# Fitting a minibinder around a tryptophan on an HNH domain

A tryptophan, with its broad indole ring, sat on a helix in the binding site of the target, an HNH domain-containing protein from the Terrabacteria group. The binder was a helical minibinder of 89 residues. Every structure and outcome here was computed, and none was measured in an assay.

Target sequence: MACELCEREVEHLTVHHLIPKQKKGHHGPKINICSACHRQIHNLFDNTRLAQELNSVEKLRNEPQMQKFITWVRKQNPHKRVKVHPHKG

Starting binder: GEEAEIQRQIAIFLGFADAVVTEAARRGPRAKREAMRMITAAFEEASSLSARALRLMSTRLIARLRGRGMDTSRLERTARRMIRRAASR

In silico complex, binder last:
Amino acid sequence: MACELCEREVEHLTVHHLIPKQKKGHHGPKINICSACHRQIHNLFDNTRLAQELNSVEKLRNEPQMQKFITWVRKQNPHKRVKVHPHKG
Amino acid sequence: GEEAEIQRQIAIFLGFADAVVTEAARRGPRAKREAMRMITAAFEEASSLSARALRLMSTRLIARLRGRGMDTSRLERTARRMIRRAASR
Repeated sequence: MACELCEREVEHLTVHHLIPKQKKGHHGPKINICSACHRQIHNLFDNTRLAQELNSVEKLRNEPQMQKFITWVRKQNPHKRVKVHPHKG
Repeated sequence: GEEAEIQRQIAIFLGFADAVVTEAARRGPRAKREAMRMITAAFEEASSLSARALRLMSTRLIARLRGRGMDTSRLERTARRMIRRAASR
């Protein structure tokens, strides 16, 4: 499954509400992203900025610090992008 | 091979870390502490690397951040723990 921010194939995706639930975003737009991207979003940005300035996938991808993080995390480990259950050989 | 890939990962991560520090330096001491938390959390995403790769990357990262005037104590503890775990695999 591909992360909507870093585009890595990962075994599990998490749901990020583009408008945080704390800002009444319960039924708003959502994206499916890997845990690494999700964690870093909340490290970099508070809920006010997320709701006001970074409320689309394009805005998140284009934010300078997030952009550099994505560039790095895409290179970390190719096998983190593979299937959950490798074939027996 | 593997050595070249480690060097590429080091360079990319140093670029990310440098950008985070540059932005934090504009905002003051609280932002610097938060930058170190962000950088440390991002570094943890490389936890599956070999002990050797983690040692090389962390040595370069700590040296760079110390040169930028950052308190690297959190990162040092995290790197030591990650290296110890990798060495026991």

At the start, target Trp72 lay against Ile12 and Phe13 from the binder's first helix and Glu45 and Ala46 from its second. Each trial mutated the incumbent, meaning the best design so far, and was judged against it.

## Trial 1: Q9N

Q9N loosened the binder's predicted hold on the target. Gln9, in the first helix, had only grazed target Trp72, Lys75 and Gln76, yet the variant could not be placed reliably. Asparagine keeps the amide but shortens its reach; such faint contacts did not readily explain the loss. The starting design stayed.

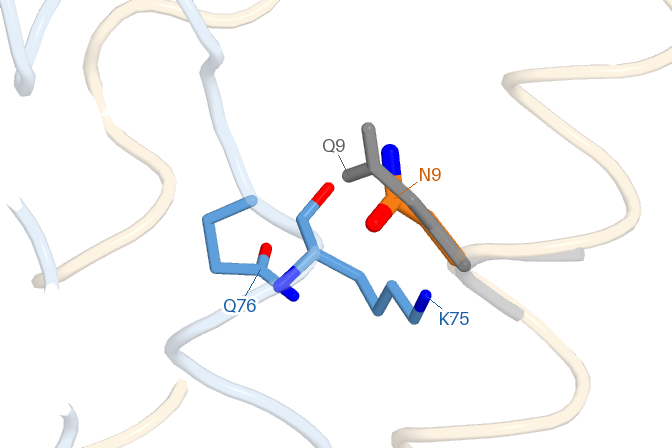
Q9N overlaid on the earlier pose, with the old side chain gray, the new one orange, and target Lys75 and Gln76 blue. Here and below, any dashes link polar atoms that lie close in one sampled model; the text counts only contacts that most of the models share.

## Trial 2: E34K

The E34K mutant was classed as enhancing predicted affinity. Glu34, in the binder's second helix, had no lasting partner, whereas Lys34 rested against target Asn43. Lysine's longer chain may have supplied the reach, although the reversed charge could also have mattered. This variant became the incumbent.

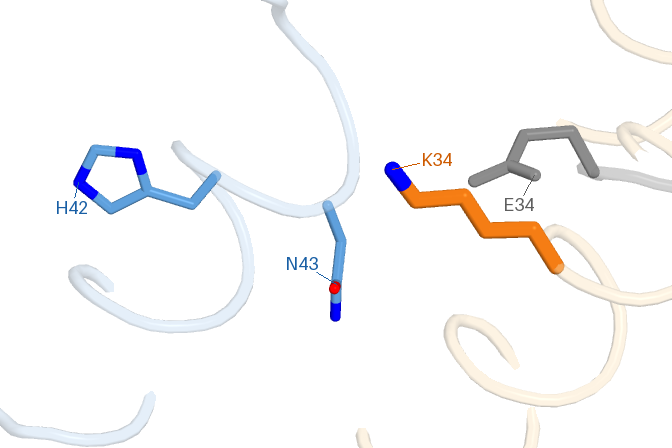
E34K beside target His42 and Asn43.

## Trial 3: Q9R and E45D

The computed effect of Q9R with E45D on binding was a large reduction. In the incumbent, Gln9 hydrogen-bonded to target Gln76, while Glu45 formed a salt bridge with target Arg8 and lay against Ala36, Trp72 and Val73. With a larger, charged residue at one position and a shorter acid at the other, no dependable pose emerged. Either mutation could have been responsible, and both were dropped.

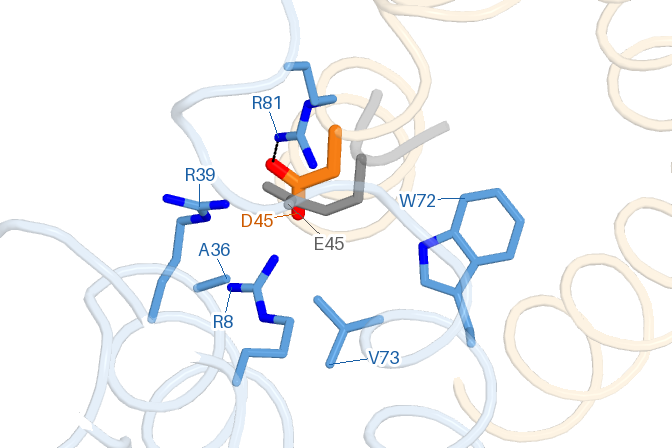
E45D among target Arg8, Ala36, Arg39, Trp72 and Val73.

## Trial 4: F13W and F43M

For F13W with F43M, the predicted consequence for complex formation was a large loss. Binder Phe13 had leaned on target Trp72, which Phe43, in the binder's second helix, only brushed. The variant's placement was uncertain. A bulkier ring at position 13 might have crowded Trp72, but the paired mutation prevented a firm attribution. Neither was kept.

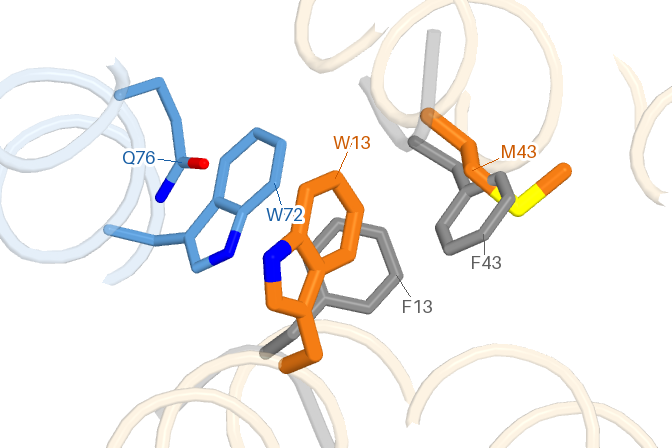
F13W and F43M overlaid on the earlier pose, near target Trp72 and Gln76.

## Trial 5: M38L and A41D

Modelled binding by the M38L and A41D variant resembled that of the incumbent. In the second helix, Leu38 preserved methionine's packing against target Asn43 and Leu44, along with the backbone hydrogen bond to Gln40. Asp41 made a salt bridge with target Arg39, which alanine had scarcely reached. The cost of stripping water from both charges may have offset their attraction. The incumbent stayed.

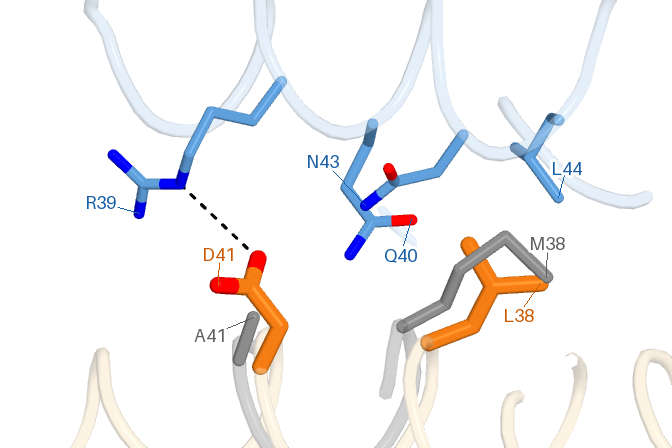
M38L and A41D with target Arg39, Gln40, Asn43 and Leu44.

## Trial 6: A19W

With A19W, the binder's predicted grip was looser. Ala19, in the first helix, had fitted its methyl group against target Lys68, and the tryptophan variant found no convincing pose. The helices probably approached too closely there to admit an indole. Alanine was retained.

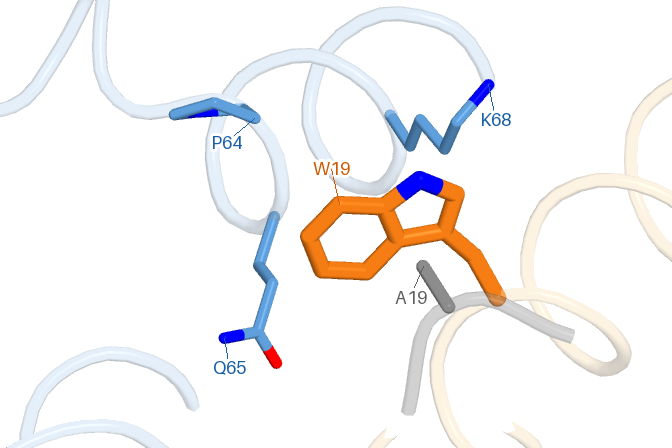
A19W near target Pro64, Gln65 and Lys68.

## Trial 7: F13W and K34H

The mutant carrying F13W and K34H was classed as strongly reducing predicted affinity. Binder Phe13 had met target Trp72, and Lys34 had met target Asn43, but the new complex was too uncertain to interpret. A second poor result containing F13W cast suspicion on that tryptophan, although the shorter histidine could also have hurt. Both mutations were discarded.

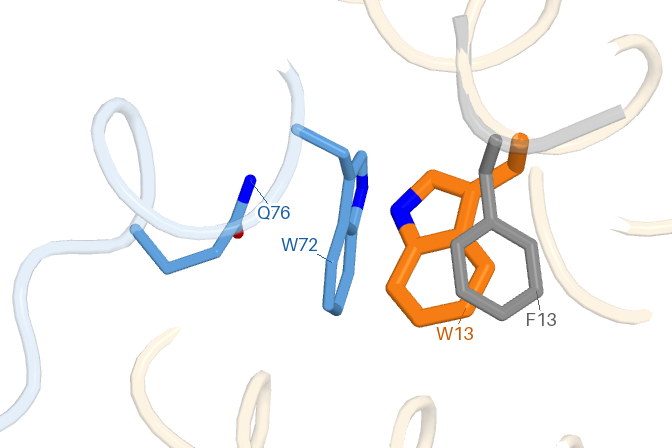
F13W overlaid on the earlier pose, beside target Trp72 and Gln76.

## Trial 8: M38L and E45M

The effect of M38L with E45M, judged against the incumbent, was a steep fall in computed binding. No trustworthy pose remained, and the pair was rejected. Leu38 had been tolerated alongside A41D, so E45M was the likelier cause. Methionine could offer nonpolar surface to target Ala36, Trp72 and Val73, but could not replace glutamate's charge pairing with Arg8.

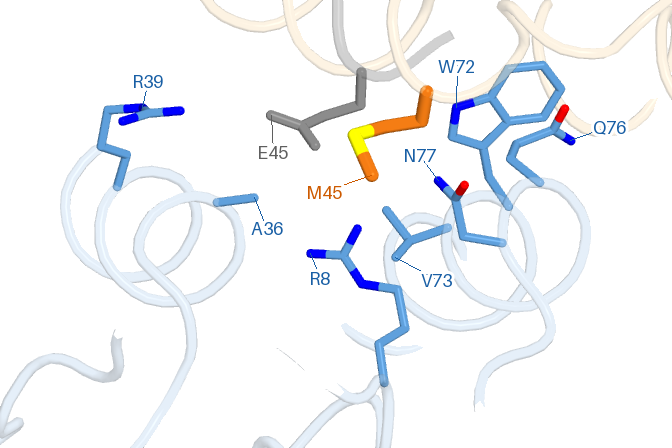
E45M among target Arg8, Ala36, Arg39, Trp72 and Val73.

## Trial 9: I12Q and A42Y

I12Q with A42Y brought a large predicted loss in complex formation. Binder Ile12 had packed against target Thr71 and Trp72, and binder Ala42 against target Phe69. The variant could not be positioned with confidence and was set aside. Tyrosine plausibly overfilled the space beside Phe69, though its effect was not separated from that of the polar glutamine.

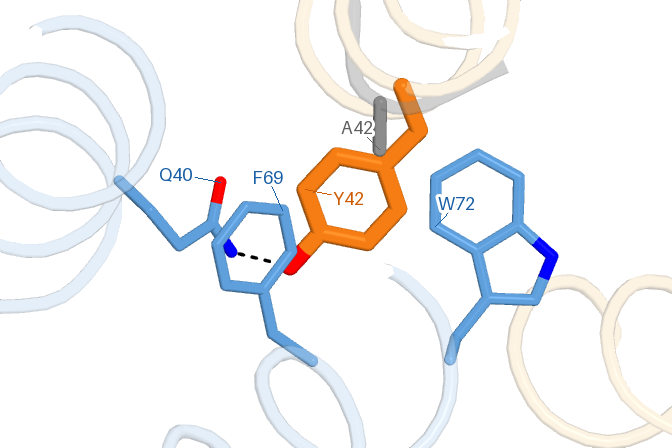
A42Y with target Gln40, Phe69 and Trp72.

## Trial 10: M38R and F43D

Predicted binding by the M38R and F43D variant trailed far behind that of the incumbent. Binder Met38 had covered target Asn43 and Leu44, while binder Phe43 hardly met the target. Making both residues charged left no reliable pose. Arginine may have suited Leu44 poorly, or aspartate, a weak helix former, may have unsettled the binder itself. Neither was carried forward.

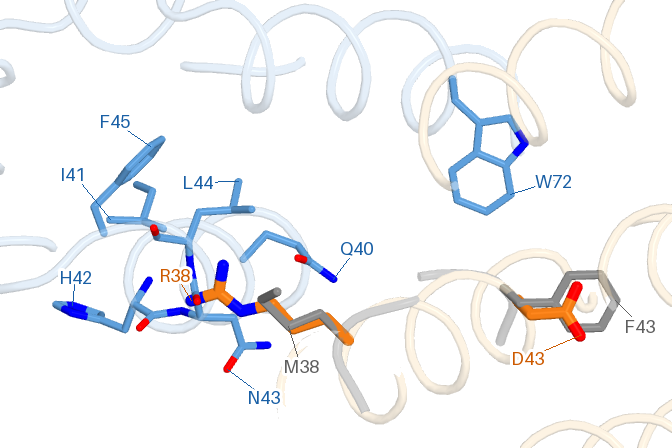
M38R and F43D overlaid on the earlier pose, with target Gln40, Asn43, Leu44 and Trp72.

## Trial 11: F43Y

F43Y left the binder's predicted hold neither tighter nor looser. Phenylalanine had only skimmed target Trp72, and tyrosine made no persistent contact. The position seemed peripheral to the interface, with room for an added hydroxyl but no benefit from it. The incumbent kept Phe43.

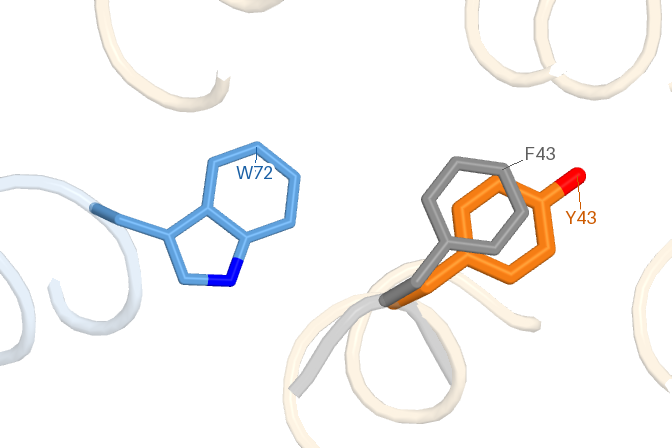
F43Y and target Trp72.

## Trial 12: F13M and G15D

The mutant carrying F13M and G15D was classed as greatly enhancing predicted affinity. In the first helix, Met13 kept the contact with target Trp72. Gly15 had barely reached target Lys68, whereas Asp15 packed against it and formed a salt bridge. Binder Gln9 also settled against target Lys75.

The new charge pair was an appealing explanation, but replacing glycine can also steady a helix, and flexible methionine may have fitted the indole better. The two mutations entered the incumbent together, their contributions unresolved.

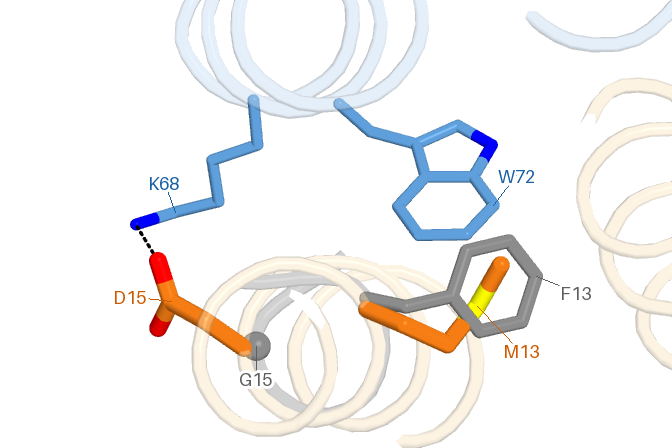
F13M and G15D with target Lys68 and Trp72.

## Trial 13: Q9H and A42W

The computed effect of Q9H with A42W on binding was a large reduction. Binder Gln9 had engaged target Lys75 and Gln76, while binder Ala42 touched target Phe69 and made a backbone hydrogen bond to Trp72. The variant had no credible pose and was dropped. So close a backbone approach suggested little room for tryptophan, although every earlier variant that replaced Gln9 had also fared poorly.

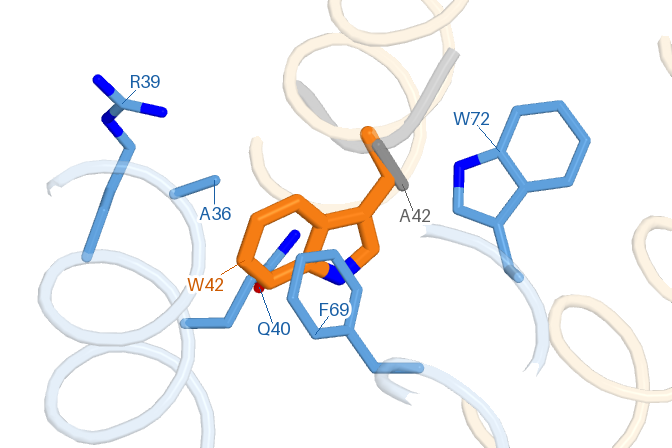
A42W overlaid on the earlier pose, among target Ala36, Arg39, Gln40, Phe69 and Trp72.

## Trial 14: E5K and E45D

E5K with E45D made no appreciable difference to predicted complex formation. In the first helix, Lys5 gave up glutamate's salt bridge to target Lys75. Binder Asp45 kept a salt bridge to target Arg39 and packing against Val73, but lost Arg8, Ala36 and Gln76. A shorter acid apparently sufficed. That pointed toward Q9R as the problem in trial 3, though the surrounding sequence had since changed. The incumbent stayed.

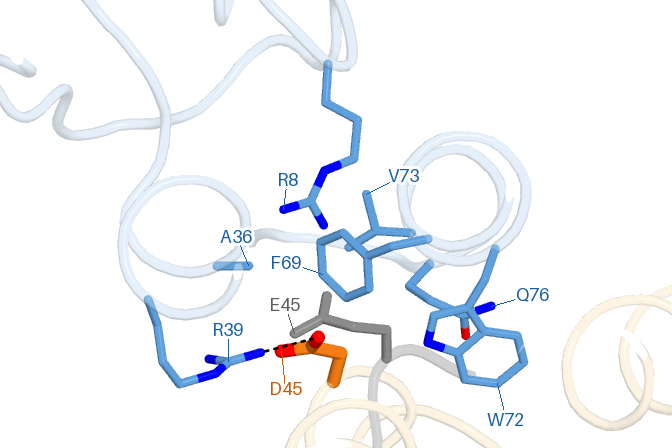
E45D with target Arg8, Ala36, Arg39, Val73 and Gln76.

## Trial 15: I12D and M38T

Modelled binding by the I12D and M38T variant surpassed that of the incumbent. Binder Asp12 lost isoleucine's contact with target Thr71 but stayed against Trp72 and formed a salt bridge with Lys75, which no longer paired with binder Glu5. Thr38 preserved methionine's contacts with target Gln40, Asn43 and Leu44. Aspartate may have been a better-placed partner for Lys75, but neither mutation was tested alone. Both were carried forward.

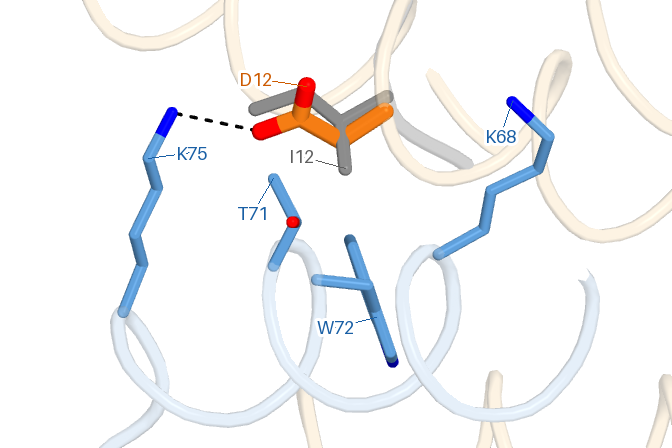
I12D beside target Lys68, Thr71, Trp72 and Lys75.

## Trial 16: T38Y

After T38Y, the binder's predicted hold was about as tight as before. Tyr38 retained threonine's contacts and added a hydrogen bond to the backbone of target Asn43. Meanwhile, binder Lys34 lost touch with that asparagine, and Glu45 lost its salt bridge to target Arg39. The gain and losses may have cancelled, and Thr38 stayed.

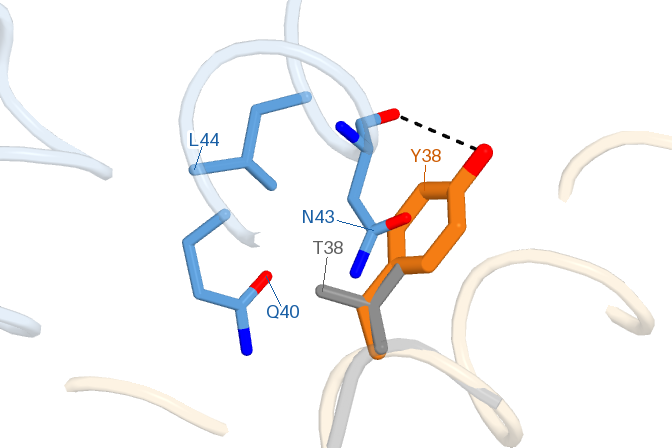
T38Y with target Gln40, Asn43 and Leu44.

## Trial 17: E5H and F16I

The mutant carrying E5H and F16I was classed as reducing predicted affinity. Binder Glu5 had only grazed target Lys75, and histidine found no steady partner. Ile16, also in the first helix, kept phenylalanine's contacts with target Lys68 and Phe69 and added Trp72. However, binder Asp15 lost both its packing and its salt bridge with Lys68, and binder Glu23 parted from target Gln65. Exchanging a flat ring for a branched side chain may have shifted the helix, though F16I was not isolated. Neither mutation was kept.

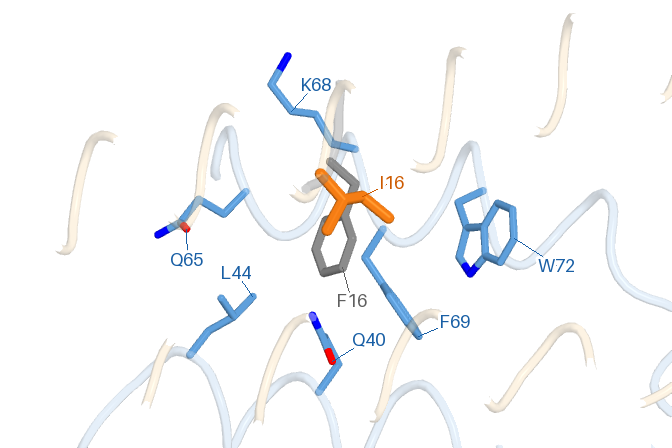
F16I among target Gln65, Lys68, Phe69 and Trp72.

## The final design and what the predictions favored

The best design came from trial 15 and carried I12D, F13M, G15D, E34K and M38T. Its predicted binding was far better than that of the start, and its interface was modelled with confidence.

Final binder: GEEAEIQRQIADMLDFADAVVTEAARRGPRAKRKAMRTITAAFEEASSLSARALRLMSTRLIARLRGRGMDTSRLERTARRMIRRAASR

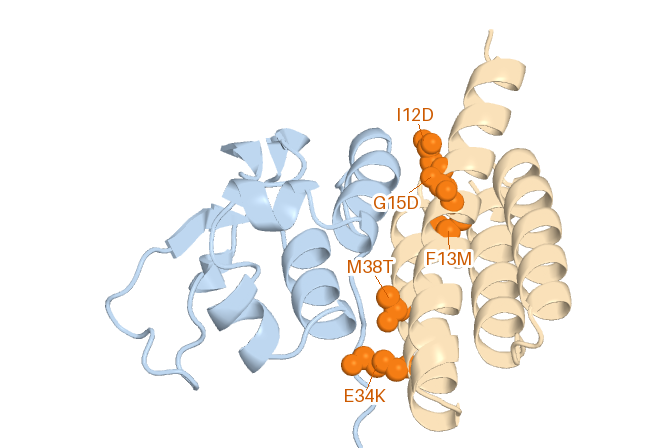
The final complex, with the target pale blue, the binder pale orange, and side chains that differ from the start as orange spheres.

The predictions favored a binder that surrounded target Trp72, here with Asp12, Met13, Ala42, Ala46 and, from the third helix, Met57. Next to this largely nonpolar patch, they favored an aromatic Phe16 against target Lys68 and Phe69, and small residues at binder positions 19 and 42. They also favored acids facing the target's positive charges: Asp12 at Lys75, Asp15 at Lys68, and glutamate or aspartate at position 45 beside Arg39. Glutamine suited binder position 9, near target Gln76, and lysine suited position 34, near target Asn43. Binder position 38 accepted uncharged side chains of quite different sizes.

The predictions argued against tryptophan at binder position 19 and asparagine at 9. On the weaker evidence of paired mutations, they also disfavored large rings at 42, tryptophan at 13, isoleucine at 16, removing the acid at 45, and charges at 38 and 43. An extra salt bridge or hydrogen bond did not always improve predicted binding, so each had to be weighed against what happened across the rest of the interface.